The nanobody covered a patch of strands and neighbouring loops on a beta-lactamase domain protein from Acidobacteriota. Structures and outcomes here all came from model predictions, and experiments might show something different.

Target: MGTVDVYLTTHHGKKTSSSPQMVWALHPKVAIMNNGPTTGGSVEAWTTVHNSPGLLDLWQLHKALLNDKSHNSGESYIANLDEHCEGSWIKLTAAQDGSFTVENSRTGYSKSYKK

Starting nanobody, numbered sequentially along the chain rather than by an antibody scheme: EVQLQASGGGLVQAGGSLRLSCAASGRTWSTGSTAWFRQAPGKEREFVTAILWSDGDASYTDSVKGRFTISRDNAKNTVYLEMNSLKPEDTAVYYCATSSLELFIQGGGDELYDYWGQGTQVTVSS

A model of the two together, with the target as the first chain:
């Protein structure tokens, strides 16, 4: 099984849709959880991705409102915080050399990653 | 749930033009991205072009630059691909795909798109 630089979680993945064995074998460098406020991003799913070996950062399209604070990334990595917010985005820009940048529109926070 | 309908394919002679449409249902989009991919027989699916919904910025793979134009009509919740100066090498099934993320990638990345439409066949004869 090959490795990946960026892992995108399923938007509406259920508790059983991704096993730790499967996710961890991918060895993602960065993960982006494209969850909604109350859909996707369960504590179990979040924890599985968060504990991926070698993971540098976990970005979220939305704060997982059903999770406690310890099962959400720091707010600089989260585009939408409140239940009714949908206007902020996470942008992934990839360069030809394999490097990439992730940006949070709400804060302007961005971070670049080498291949 | 988002559903995508790709249409507009057909048979055309080299040098000709086609316009593909990707109509989305289920919700109105203000952010995210829509891309076109294509797959020729016996080949892997490849990126063609993408457009960001937030600002309309677009990217293209090198082989289609200057010939293909992606655009959006937010009122109709539809993305278009205008294909001009078609070549036999453009023959493929064309797929549209969307992501809730703003994806600005010129190659690969099909695993980053959440929803895929059924393909539409484009055949360019010499």
């Amino acid at each position: 099984m090959g490795t990946v630089d960026v892992y995108l979680t399923t938007h509406h993945g259920k508790k059983t849709s991704s096993s730790p064995q499967m996710v961890w074998a991918l060895h993602p460098k960065v993960a982006i959880m494209n969850n909604g406020p109350t859909t996707g991003g369960s504590v179990e799913a979040w924890t599985t991705v968060h504990n991926s070996p070698g993971l540098l950062d976990l970005w979220q399209l939305h704060k997982a409102l059903l999770n406690d604070k310890s099962h959400n990334s720091g707010e600089s990595y989260i585009a939408n915080l409140d239940e009714h917010c949908e206007g902020s985005w996470i942008k992934l820009t990839a360069a030809q050399d394999g490097s990439f940048t992730v940006e949070n529109s709400r804060t302007g926070y961005s971070k670049s990653y080498k291949k | 749930e988002v559903q995508l309908q790709a249409s507009g394919g057909g048979l055309v002679q080299a040098g000709g033009s086609l316009r593909l449409s990707c109509a989305a249902s289920g919700r109105t989009w203000s952010t995210g991205s829509t891309a076109w991919f294509r797959q020729a027989p016996g080949k892997e699916r490849e990126f063609v072009t993408a457009i960001l919904w937030s600002d309309g910025d677009a990217s293209y793979t090198d082989s289609v630059k200057g010939r293909f134009t992606i655009s959006r009509d937010n009122a109709k919740n539809t993305v278009y691909l205008e294909m001009n100066s078609l070549k036999p090498e453009d023959t493929a099934v064309y797929y549209c795909a969307t992501s809730s993320l703003e994806l600005f990638i010129q190659g690969g990345g099909d695993e980053l798109y959440d929803y895929w439409g059924q393909g539409t066949q484009v055949t360019v004869s010499s």

The binder's CDR3 lay along a target strand like an added rung of sheet, with backbone hydrogen bonds from E102 to target I90 and L92, and from F104 to target L92 and A94. Binder L101 rested on target L8, I32 and N34, binder L112 on target L8, and binder D114 hydrogen-bonded to target N34. From CDR1, T31 leaned on target W89. This was the initial baseline.

The first design changed S to G at position 100 and L to F at position 101, and predicted binding was much weaker. Binder S100 had only grazed target N34 and L61, while L101 had nestled against target L8, I32 and N34. No reliable pose remained. The ring may have been too bulky, or glycine may have loosened CDR3.

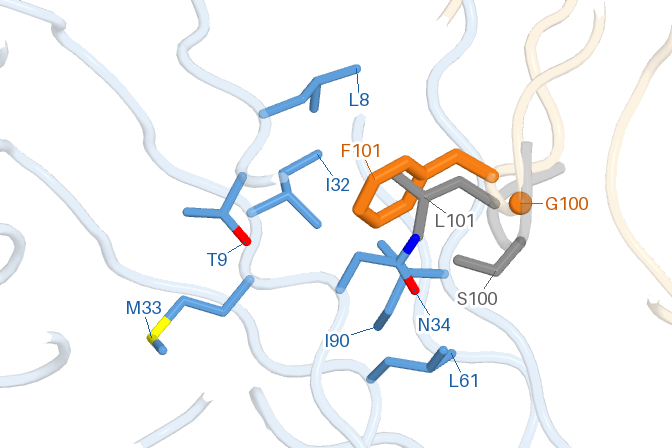
S100G and L101F near target L8, I32 and N34, with old side chains gray, new ones orange and target residues blue. Here and below, any dashes link polar atoms that lie close in one sampled model; the discussion ignores those that don't recur across predictions.

S to G at position 54 with D to N at position 114 gave a far poorer predicted binder. Position 54 still skimmed target W89, but the neutral amide at 114 lost the hydrogen bond to target N34. Binder S100 picked up a bond to N34 and binder D57 formed a salt bridge with target K91, evidently without compensating.

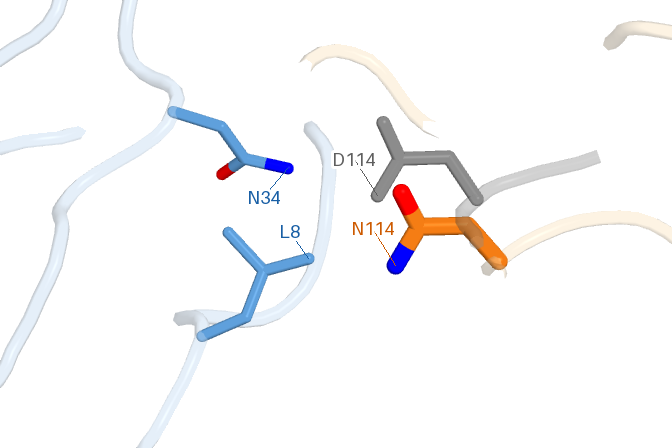
D114N beside target L8 and N34.

With W to G at position 29 and L to I at position 112, predicted binding was far weaker. The model could no longer place the binder with confidence. Its W29 had made no stable target contact but may have supported CDR1, and branching nearer the backbone at 112 may have disturbed the fit where leucine had met target L8.

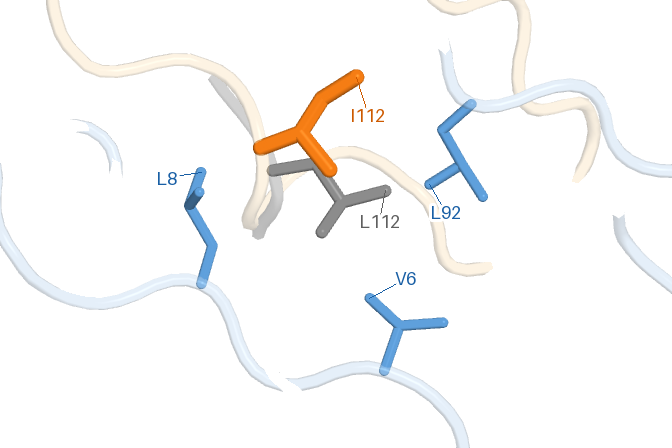
L112I near target V6, L8 and L92, with the variant laid onto the baseline pose.

L to G at position 52 and D to Y at position 114 made a much poorer predicted binder. Binder L52 had brushed target K91, and D114 had bonded to target N34. With one side chain removed and a small acid replaced by a large ring, the pose became uncertain.

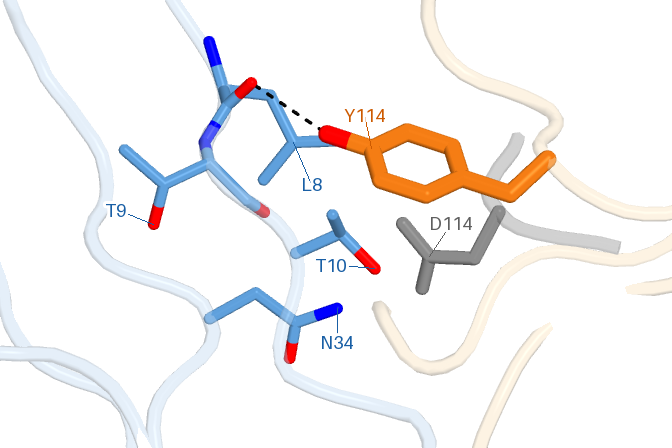
D114Y among target L8, T9, T10 and N34.

After L to A at position 101 and D to H at position 114, predicted binding was again much weaker. There was no dependable pose. Alanine was presumably too short to cover target L8 and I32, though the carboxylate facing target N34 disappeared too.

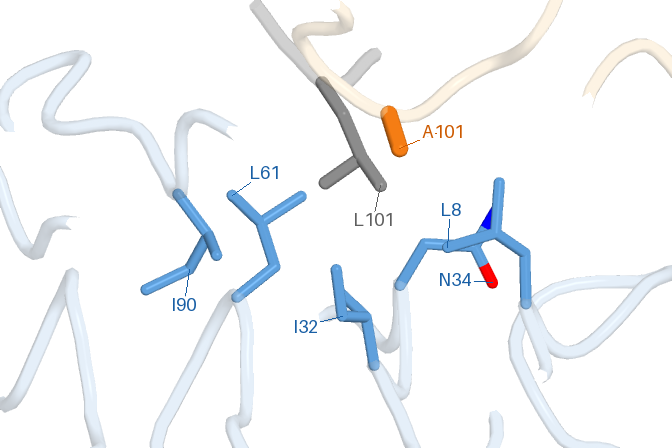
L101A near target L8, I32 and N34.

With F to L at position 104 and D to E at position 114, predicted binding was stronger. Leucine kept the backbone bonds to target L92 and A94 and the contact with T93. Glutamate kept the bond to target N34 and also lay against L8, plausibly thanks to its extra methylene. Both edits entered the baseline, their shares of the gain unresolved.

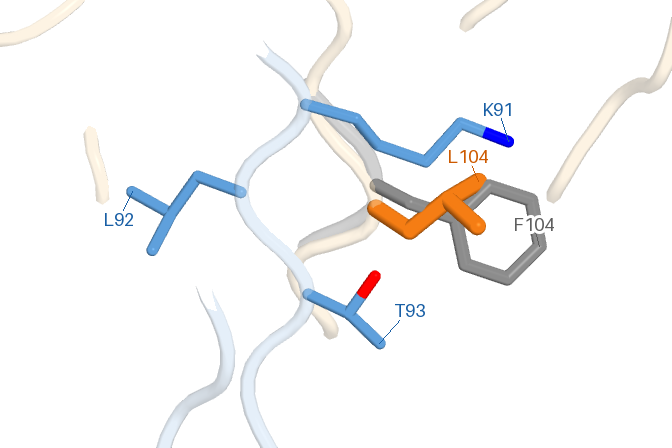
F104L beside target K91, L92 and T93.

D to Y at position 55 together with L to R at position 112 produced a far poorer predicted binder. Binder D55 had had no lasting contact, and L112 had lightly touched target V6, L8 and L92. No convincing pose emerged, perhaps because a charge suited that greasy patch badly.

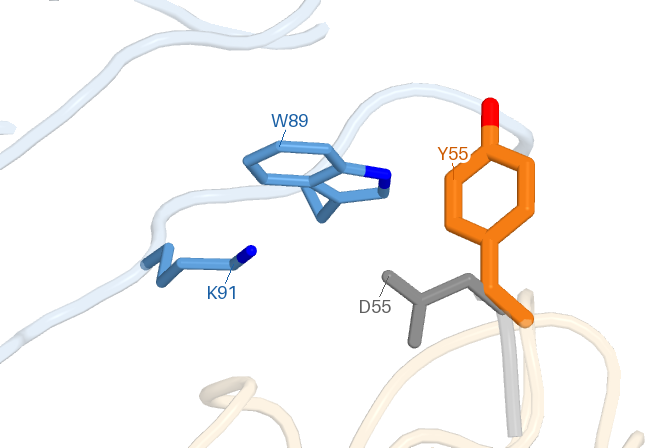
D55Y near target W89 and K91, with the variant laid onto the baseline pose.

Changing L to S at position 104 and L to I at position 112 left predicted binding much weaker. Binder L104 had paired with the target strand and covered T93, and the new design could not be placed reliably. Serine can make the same backbone bonds, so suspicion fell partly on the isoleucine.

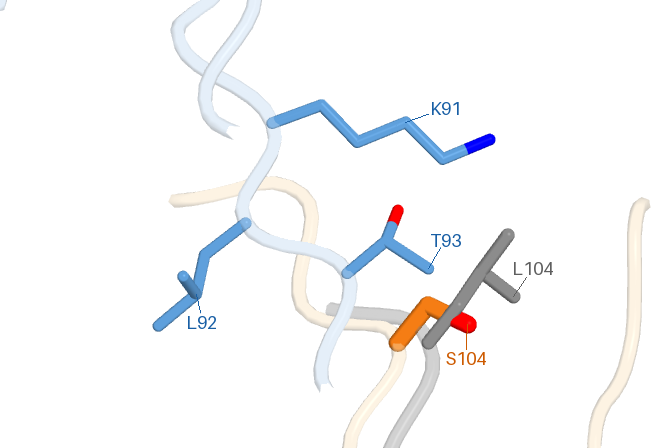
L104S beside target K91, L92 and T93.

L to S at position 101 and L to F at position 104 yielded a much poorer predicted binder. The pose was again uncertain. Phenylalanine had paired with the strand in the starting design, so the likelier cause was a small polar group where binder L101 had covered target L8, I32 and I90.

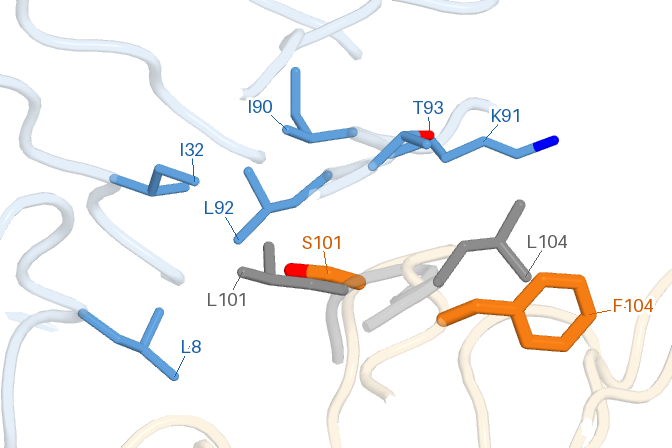
L101S and L104F near target L8, I32, I90 and T93, with the variant laid onto the baseline pose.

Predicted binding was weaker with T to P at position 31 and Y to F at position 115. Proline gave up threonine's contacts with target G87 and W89, and phenylalanine lacked the hydroxyl for the hydrogen bond to target H12. A new contact between binder L104 and target K91 did not offset the changes.

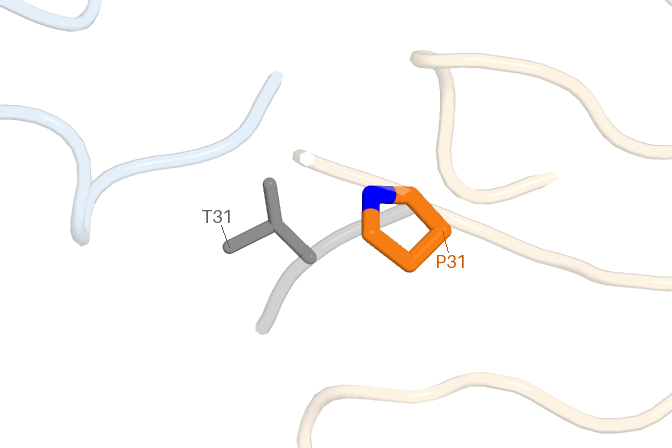
T31P, with the old binder laid onto the new pose and no target residue close enough to draw.

E to Q at position 102 and I to L at position 105 left predicted binding about the same. Glutamine kept the backbone bonds and still lay on target W89 and K91, suggesting that the charge mattered little. Leucine held target L92 but lost A94, while binder L52 settled against target K91. Neither edit was kept.

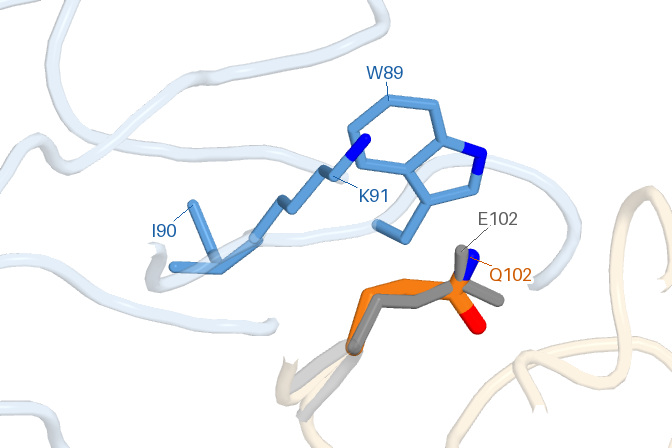
E102Q beside target W89, I90 and K91.

The design with L to I at position 112 and E to D at position 114 was a poorer predicted binder. Isoleucine now rested on target L8, while aspartate left L8, kept the bond to N34 and gained one to the backbone of target H11. Binder L101 shifted from target I90 toward N34 and L61, so the extra bond may have come with a less favorable seating of CDR3.

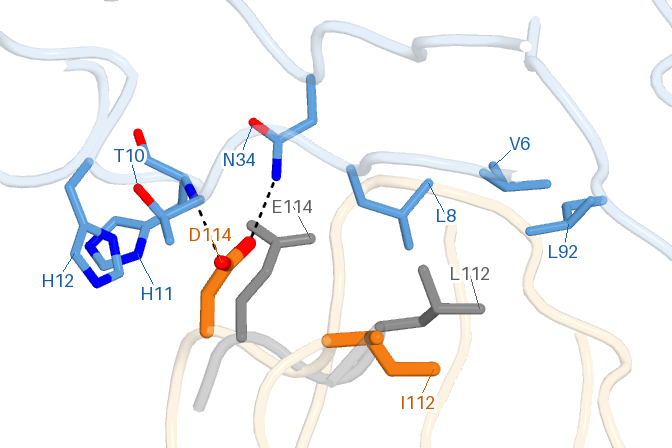
L112I and E114D near target L8, H11, N34 and L92.

For S to L at position 54 with Y to R at position 115, predicted binding was far weaker. Leucine made fuller contact with target W89, while arginine lost the bond to target H12 and found no steady partner. Those contacts did not readily explain so large a drop.

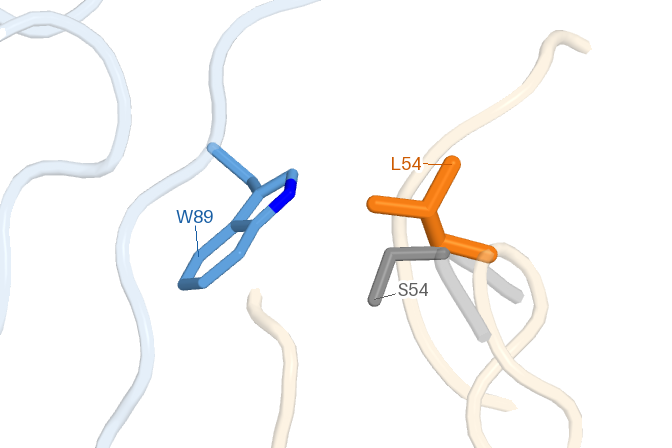
S54L beside target W89.

L to H at position 104 and Y to W at position 115 gave a better predicted binder. Histidine preserved the backbone bonds to target L92 and A94 and the contact with T93, whose hydroxyl might suit a polar neighbour. Tryptophan made no stable target contact, so the bond to H12 was dispensable here. The contacts left the gain unexplained, and both edits joined the baseline.

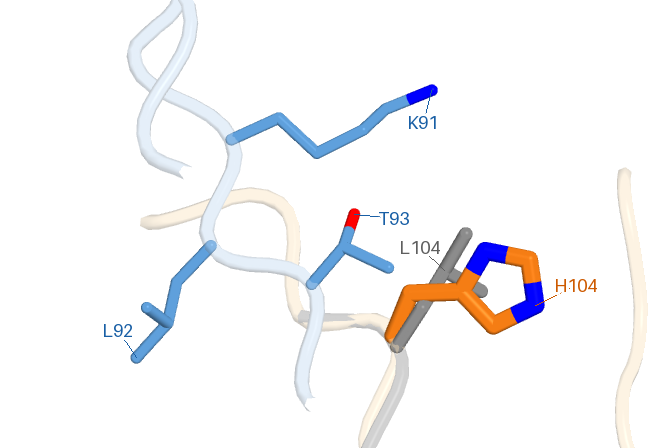
L104H beside target K91, L92 and T93.

With H to F at position 104 and L to I at position 112, predicted binding became much weaker. Histidine had sat on target T93 and leucine had just reached target L8 and L92, but now no trustworthy pose was found. Every design carrying I112 had fared worse, though always with a second edit.

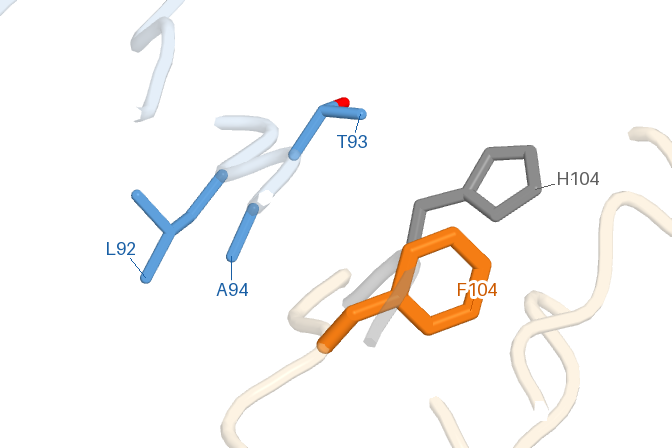
H104F beside target L92, T93 and A94.

S to A at position 54 and S to G at position 99 made a far poorer predicted binder. Alanine sat more closely on target W89, glycine lost a faint contact with target L8, and binder T31 slipped off target G87. These were small changes, and added flexibility at the base of CDR3 may have mattered more.

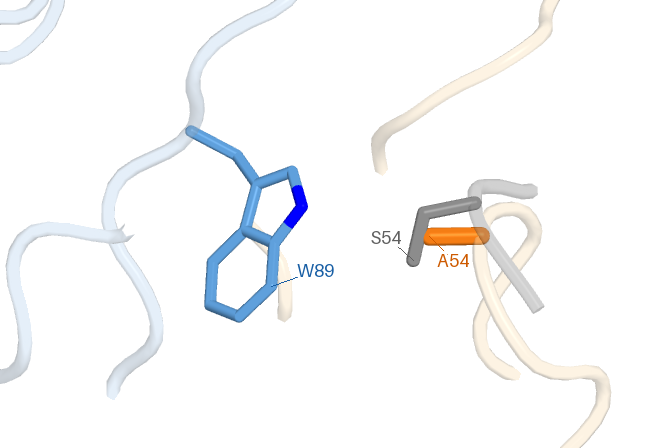
S54A beside target W89.

Predicted binding was essentially unchanged by S to T at position 54 and H to S at position 104. Threonine still only grazed target W89, and serine kept the strand pairing and the contact with target T93. Binder L112 closed on target L92 as binder T31 left target G87. A small residue was thus tolerable at 104, but the baseline stayed.

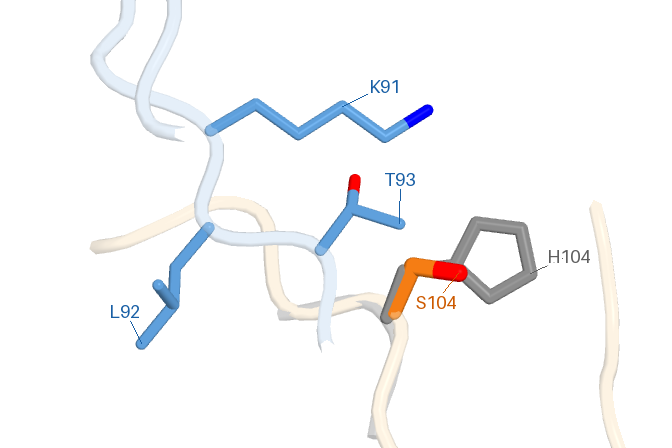
H104S beside target K91, L92 and T93.

The best design carried H104, E114 and W115, and was a better predicted binder than the start, with a confidently modelled interface: EVQLQASGGGLVQAGGSLRLSCAASGRTWSTGSTAWFRQAPGKEREFVTAILWSDGDASYTDSVKGRFTISRDNAKNTVYLEMNSLKPEDTAVYYCATSSLELHIQGGGDELYEWWGQGTQVTVSS

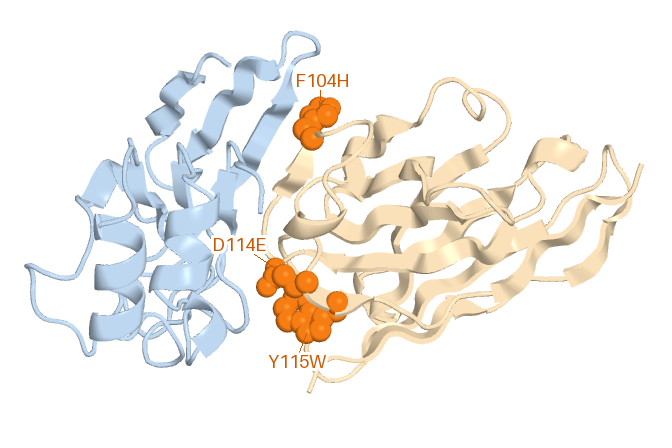
The final complex, with the target pale blue, the binder pale orange and side chains that differ from the start as orange spheres.

Overall, the predictions favored a CDR3 that paired with target I90, L92 and A94 through the backbone of positions 102 and 104. Side chains there had some freedom: E or Q at 102, and H, L or S at 104. Around that pairing, they favored leucine at 101 on target L8, I32 and I90, aliphatic residues at 103 and 105 on target L92, glutamate at 114 reaching both target L8 and N34, and threonine at 31 on target W89. Leucine at 112 and tryptophan at 115 belonged to the best design despite little or no target contact.

Since edits came in pairs, the warnings were inferences. The predictions argued against replacing binder L101 or L112, removing the acid at 114, or introducing glycine in or beside the loops, and closer packing on target W89 from position 54 brought no evident reward.